The binder covered a stretch of a Pseudomonadota FAD-binding oxidoreductase where a short helical segment and neighbouring loops formed a largely nonpolar surface, bordered by three arginines and a lysine. All structures and binding effects described here were computed from modelled interfaces, not measured.

Target sequence: MMMRILLAIGLAGFFVPSNANSLQKLAPFSTDGCSLFPNGTPEKPNLWLHCCKAHDLDYWQGGTRAQRLLSDLKLQQCVADTGQAEIAILMFNGVRVGGSPALPTPFRWGYGWPFSKKYGELTAIERYQIKQLFPAKYLVQ

Starting binder, 94 residues: MSEDLEELFEEVYEVFKDMSTEEAREFLRAFLKSYAKDDPEIIDKIIEAAENGDEEEVIKLIKKIFKKNGYPEYGISALILIVDVARKLRREKQ

Backbone model:
Amino acid sequence: MMMRILLAIGLAGFFVPSNANSLQKLAPFSTDGCSLFPNGTPEKPNLWLHCCKAHDLDYWQGGTRAQRLLSDLKLQQCVADTGQAEIAILMFNGVRVGGSPALPTPFRWGYGWPFSKKYGELTAIERYQIKQLFPAKYLVQ
Amino acid sequence: MSEDLEELFEEVYEVFKDMSTEEAREFLRAFLKSYAKDDPEIIDKIIEAAENGDEEEVIKLIKKIFKKNGYPEYGISALILIVDVARKLRREKQ
Repeated sequence: MMMRILLAIGLAGFFVPSNANSLQKLAPFSTDGCSLFPNGTPEKPNLWLHCCKAHDLDYWQGGTRAQRLLSDLKLQQCVADTGQAEIAILMFNGVRVGGSPALPTPFRWGYGWPFSKKYGELTAIERYQIKQLFPAKYLVQ
Repeated sequence: MSEDLEELFEEVYEVFKDMSTEEAREFLRAFLKSYAKDDPEIIDKIIEAAENGDEEEVIKLIKKIFKKNGYPEYGISALILIVDVARKLRREKQ
């Protein structure tokens, strides 16, 4: 009897801090390209669409504040690599302000999760859900 | 101020601090367009109220946008903060 009680207490202590995170359900990945911004020039209407899709994949997953900054910098570099350095700066500034998880938008950092999701290291349970729902075409390419 | 609003302030300040008054105004106009859909009159009213320091009018108009478009109420404080940071930096530069 005493060994069962001690084991139960020890196990319960390990699970209490993560209950809120373990209840959140990841939505399937979706993207509409560059949210509230063109996907390219009039001549090449999808010129930097691939940059936005890669960025959306990071934003869908969420994570730490530092990880958001790194994703936004990757977006800037990706768009600049198309020869569009000025547009890259505009897009970077746009996502720095508009991509905050404090804003209830479909393109916020961590948009795959409920709005209550904050900045933070992804938990093992969250990483498992990401792995299960990760879009197959991004795994091969 | 809550932790996520403090984080938002830091992120937003870094963007606006290097903008000219005209750049900040145009950025804010484009940003508010994402919330007001196709209602340019309310966007112009928000910008005018912010430039006049009419904080109560800014709050009122942002709440009106959220109510009209059915946006979740928990984002109102974040949007008000963004408008206030852009306003405060313009006043300090003038």

The binder's first helix faced the charged border, pairing Asp4 with target Lys118, Glu10 with target Arg65, and Glu11 with target Arg65 and Arg68. Binder Phe27, Phe31, Ala78 and Ile82 covered the nonpolar centre around target Val97 and Leu103. Each variant was made from, and compared with, the best design up to that point, called the template.

The first variant carried Met19→Leu and Tyr74→Ile, and its predicted affinity worsened sharply. Tyr74 had rested against target Phe115, and Met19 had grazed target Asn93. Neither replacement kept a stable contact. The binder also shifted, and its Glu11 lost both salt bridges while Glu7 took up those arginines.

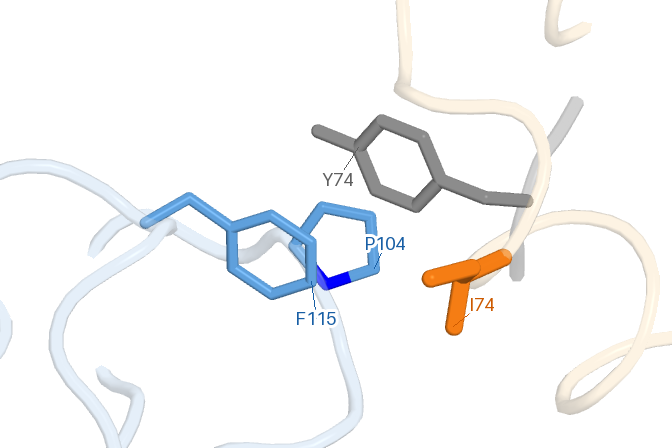
Tyr74→Ile beside target Pro104 and Phe115, with the old side chain gray, the new one orange and target residues blue. In every panel, a dashed line is a polar contact in that particular model; some don't hold up in repeat predictions, and the text doesn't count them.

What Asp4→Glu and Tyr74→Glu did to modelled binding was strengthen it. Glu4, one carbon longer than aspartate, kept the salt bridge to target Lys118 and also reached Ala102. Glu74 still lay against target Phe115, so that contact did not require an aromatic ring. Both changes entered the template.

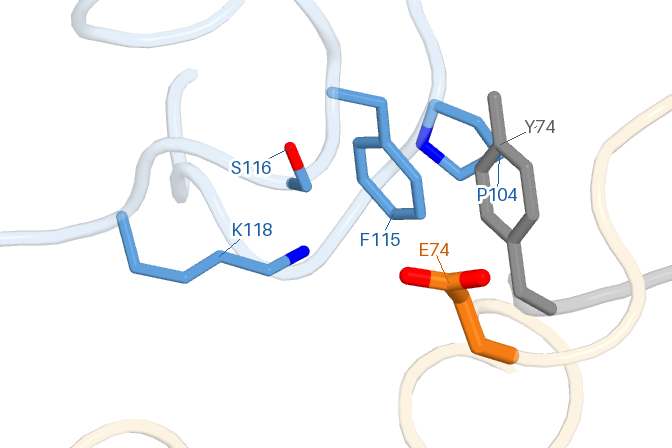
Tyr74→Glu with target Pro104, Phe115, Ser116 and Lys118.

Glu4→Gln with Gly75→Ile was a predicted impairment. The neutral Gln4 traded the salt bridge with target Lys118 for a hydrogen bond. Ile75, in the fifth helix, settled on target Pro104 while binder Phe66 came off it, suggesting that the added bulk merely displaced an existing contact.

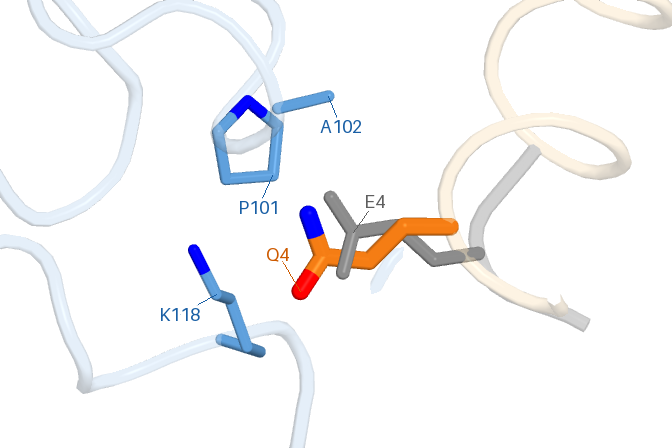
Glu4→Gln near target Pro101, Ala102 and Lys118.

With Glu11→Leu and Glu74→Asp, computed affinity worsened. Leu11 touched target Arg96 but could not replace glutamate's salt bridges to Arg65 and Arg68 or its hydrogen bond to Tyr119. Asp74 stayed on target Phe115, making the lost charge at position 11 the likelier cause.

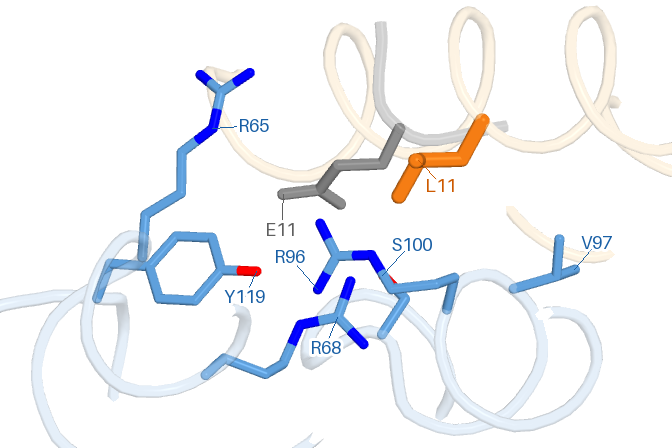
Glu11→Leu among target Arg65, Arg68, Arg96 and Tyr119.

Phe66→Tyr and Gly75→Gln greatly weakened predicted binding. Phe66, in the binder's fourth helix, had leaned on target Pro104, whereas the more polar tyrosine made no lasting contact. Gln75 met that proline instead, as Ile75 had, again hinting that there was little room at the glycine.

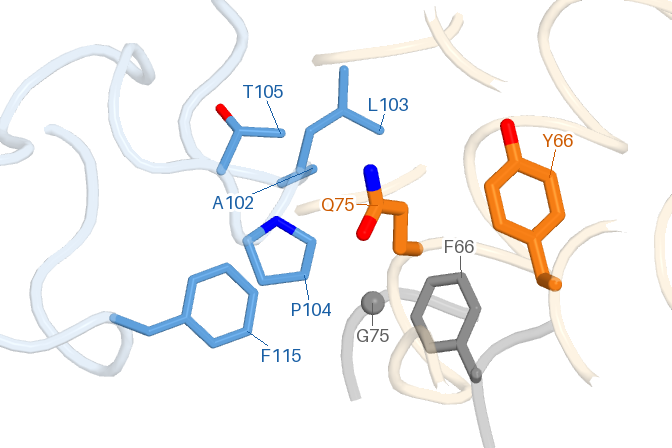
Gly75→Gln and Phe66→Tyr around target Leu103, Pro104 and Thr105.

Glu4→Met with Ser34→Leu was a probable wash in the predictions. Met4 stayed against target Ala102 and Lys118 without the salt bridge, while Leu34, in the second helix, kept target Leu36 and added Phe107. The extra nonpolar contact may have offset the lost charge pair. The template was unchanged.

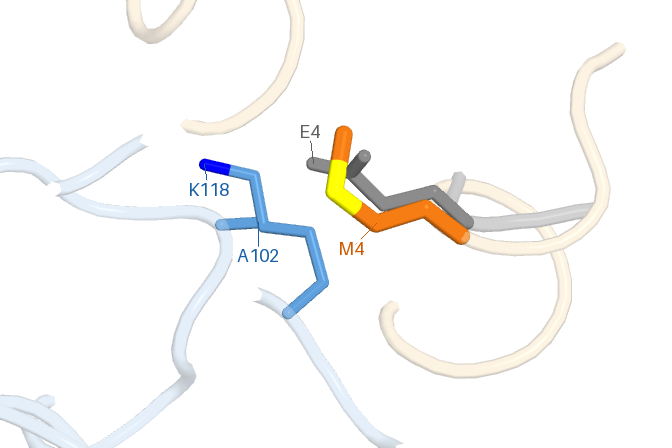
Glu4→Met beside target Ala102 and Lys118.

Next came Val12→Glu and Phe66→Leu, and expected affinity fell steeply. Val12 had sat on target Val97; Glu12 kept that contact and added a salt bridge to Arg68 and a hydrogen bond to Ser100. But the binder moved, Leu66 let go of target Pro104, and Glu4 lost target Ala102 and Lys118. The new polar bonds apparently did not repay those losses.

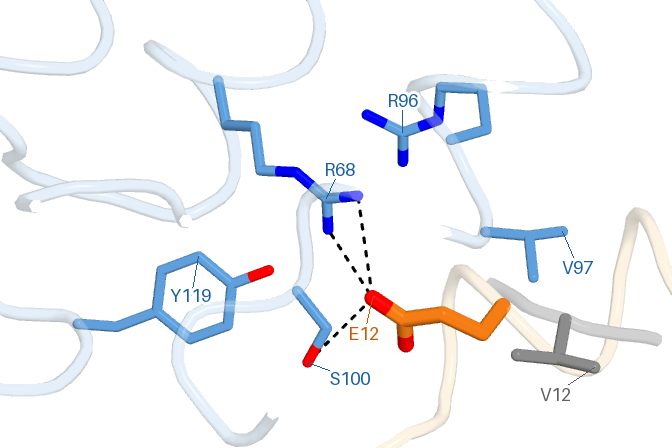
Val12→Glu with target Arg68, Val97 and Ser100.

The effect of Leu8→Arg and Phe27→Leu was to weaken modelled binding. Arg8 firmed up a marginal contact with target Ala102, although binder Glu4 lost its hold there and on Lys118. The flat ring of Phe27 had covered target Asn93, Gly94 and Val97, whereas leucine only skimmed the last two.

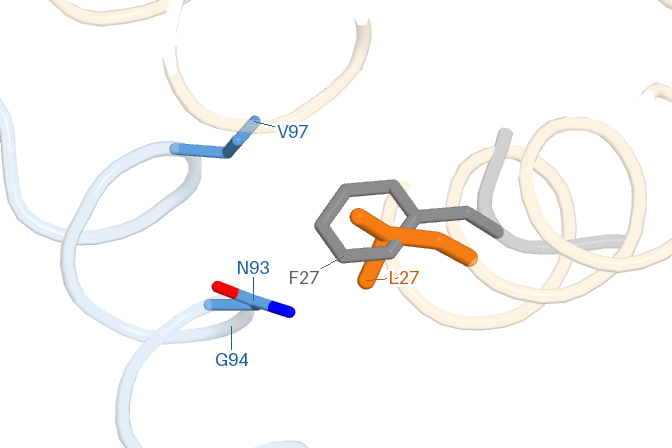
Phe27→Leu over target Asn93, Gly94 and Val97.

Glu4→Asp with Met19→Glu was predicted to be a severe impairment. The shorter Asp4 lost the salt bridge to target Lys118, and Glu19, in a loop, gave up methionine's faint contact with target Asn93. Binder Glu7 gained salt bridges to the arginines, but Glu11 lost its bridge to target Arg65.

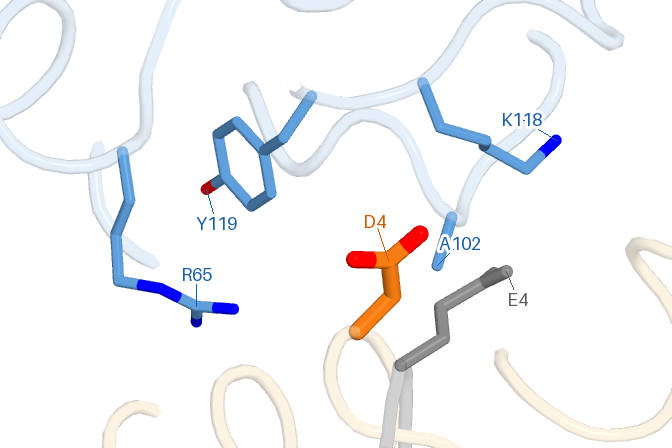
Glu4→Asp near target Arg65, Ala102, Lys118 and Tyr119.

After Glu7→Ala and Phe27→Ile, computed affinity worsened. Ala7 still touched target Arg65 and Tyr119, but the backbone hydrogen bond to Arg65 was gone. Ile27, like Leu27, hardly reached the target helix, suggesting that a branched side chain was a poor substitute for the ring.

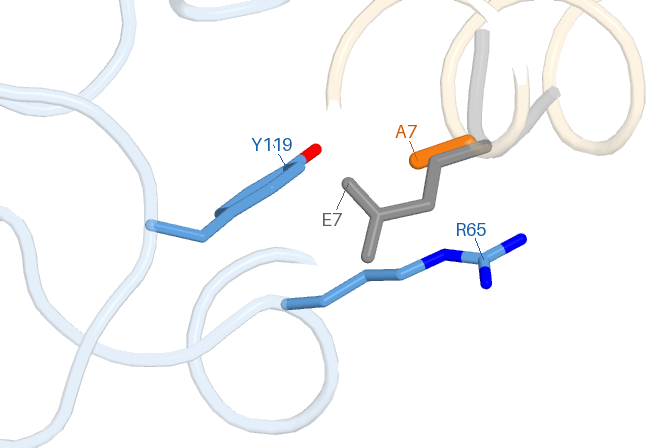
Glu7→Ala beside target Arg65 and Tyr119.

What Val12→Ala and Phe31→Ile did to predicted binding was strengthen it. Both smaller residues made less contact: Ala12 only brushed target Val97, and Ile31 only Gly98, where Phe31 had covered Val97, Gly98 and Leu103. Elsewhere, binder Glu3 gained target Arg65 and Tyr119, and Glu4 gained Pro101 but lost its salt bridge. Less bulk may have let the helices settle differently, though the contacts did not clearly explain the gain. Both changes were carried forward.

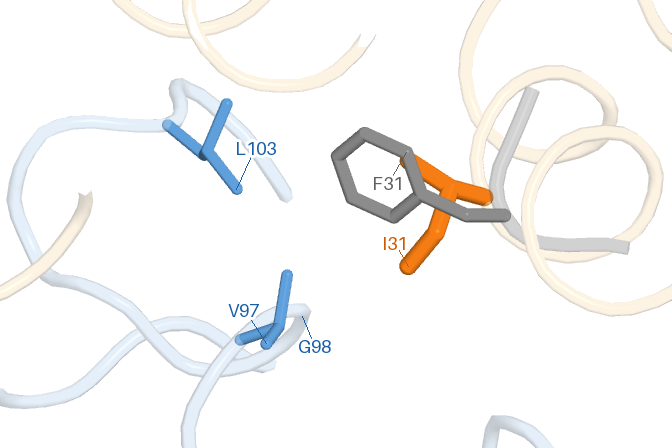
Phe31→Ile with target Val97, Gly98 and Leu103.

Met19→Ser with Ala30→Leu was a predicted improvement. Ala30 had scarcely reached target Leu36, while leucine lay against both Leu36 and Phe37, a nonpolar match for that loop. Nearby, binder Lys33 gained a hydrogen bond to the backbone of target Leu36, and Ile31 met target Val97. Position 19 had no stable contact before or after, and its contribution was not isolated. This variant became the template.

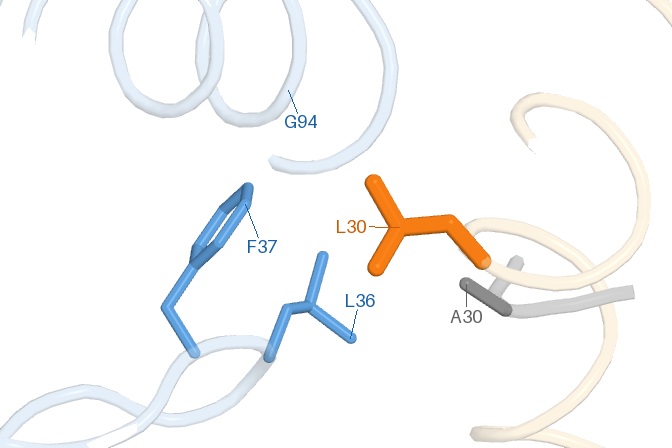
Ala30→Leu near target Leu36, Phe37 and Gly94.

With Glu11→Tyr and Ala78→Gln, expected affinity worsened greatly. Glu11 had by then been paired with target Arg96, and Ala78 had fitted against target Ala102 and Leu103. The variant could not be placed reliably on the target, so lost charge and crowding were only possible explanations.

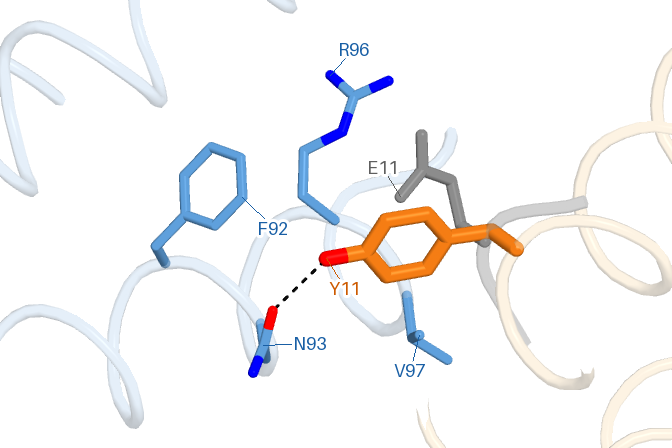
Glu11→Tyr with target Phe92, Asn93, Arg96 and Val97.

Glu11→Asp and Phe16→Tyr weakened modelled binding by a large margin. Asp11 formed salt bridges with target Arg65, Arg68 and Arg96 but no longer packed against Arg96. Binder Glu3 lost target Arg65 and Tyr119, and Glu4 lost Pro101. Neither residue at position 16 held a contact with the target.

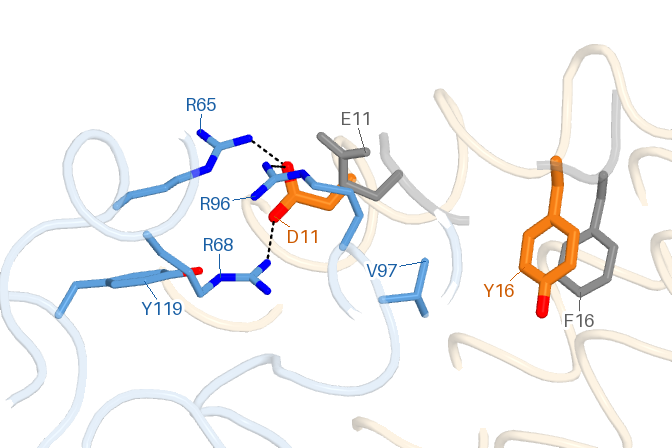
Glu11→Asp and Phe16→Tyr with target Arg65, Arg68 and Arg96.

Glu11→Asp with Leu30→Phe was a large computed impairment. Phe30 covered the same target residues as leucine, Leu36 and Phe37, so its size brought no new partner. Asp11 again exchanged packing for extra salt bridges, and binder Glu3 and Glu4 lost the same contacts.

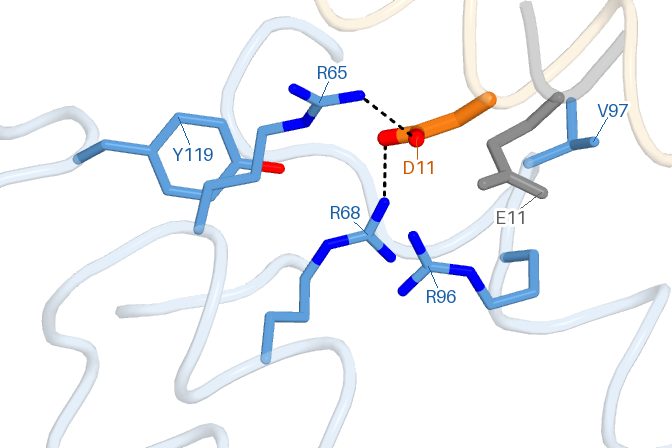
Glu11→Asp among target Arg65, Arg68, Arg96 and Tyr119.

For Glu11→Asp and Arg29→Ser, predicted affinity worsened. Asp11 once more bridged the arginines without packing against target Arg96. Position 29 had no stable target contact in either form, but binder Lys33, a turn further along the helix, came away from target Leu36.

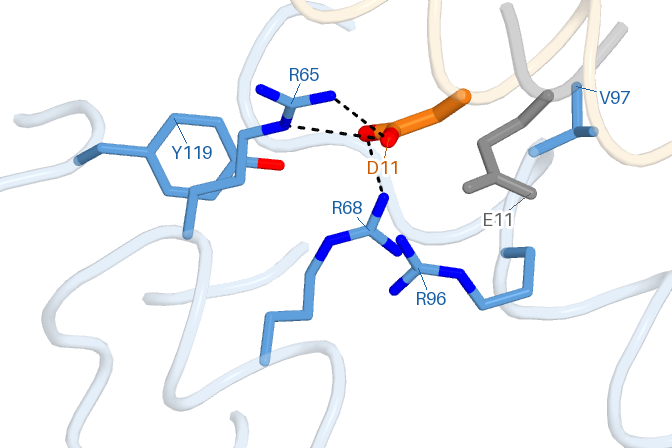
Glu11→Asp facing target Arg65, Arg68, Arg96 and Val97.

Glu11→Asp and Ala78→Gly left modelled binding about as it was. Here Asp11 bridged target Arg68 and Arg96 and kept the packing on Arg96. Gly78 lost target Ala102 and only grazed Leu103. Removing the methyl group may have helped the shorter acid seat itself, but neither change was adopted.

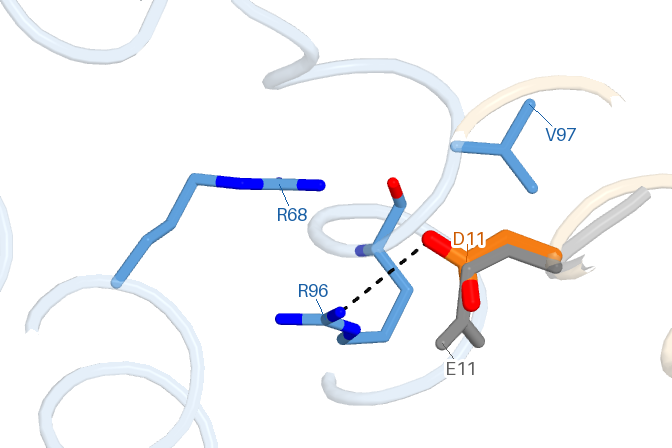
Glu11→Asp beside target Arg68, Arg96 and Val97.

The best design overall therefore carried Asp4→Glu, Val12→Ala, Met19→Ser, Ala30→Leu, Phe31→Ile and Tyr74→Glu. Its interface was modelled with confidence, and it was predicted to bind far better than the starting design.

Final sequence: MSEELEELFEEAYEVFKDSSTEEAREFLRLILKSYAKDDPEIIDKIIEAAENGDEEEVIKLIKKIFKKNGYPEEGISALILIVDVARKLRREKQ

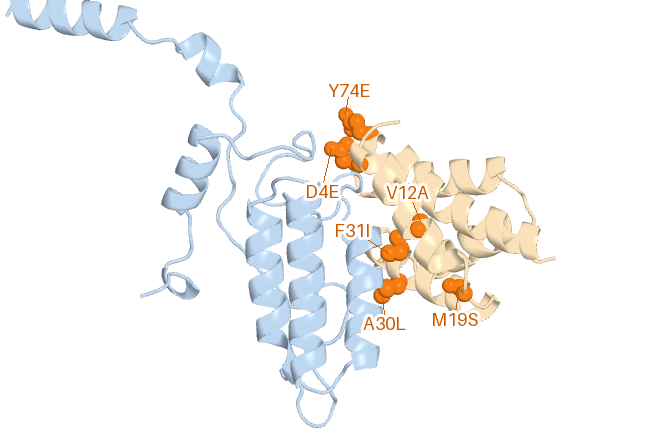
The whole final complex, with the target pale blue, the binder pale orange and side chains that differ from the start as orange spheres.

Because changes always came in pairs, preferences at single positions remained inferences. The predictions favored an acidic first helix, with binder Glu7, Glu10 and Glu11 facing the target's Arg65, Arg68 and Arg96, and Glu3 and Glu4 lying against target Tyr119. Reach seemed to matter alongside charge. Glutamate was the safest choice at positions 4 and 11, although Met4 was tolerated with Leu34, and Asp11 with Gly78.

On the nonpolar surface, they favored an aromatic ring at binder position 27 over target Gly94 and Val97, leucine at 30 against target Leu36 and Phe37, and the smaller pair of Ala12 and Ile31. Binder Ala78, Leu79 and Ile82 covered target Leu103, Phe66 met target Pro104, and Glu74 met target Phe115. The predictions disfavored variants with an uncharged residue at 11, a branched side chain at 27, a replacement for Phe66, or more bulk at 75 or 78, as well as those that gained salt bridges at the expense of existing packing.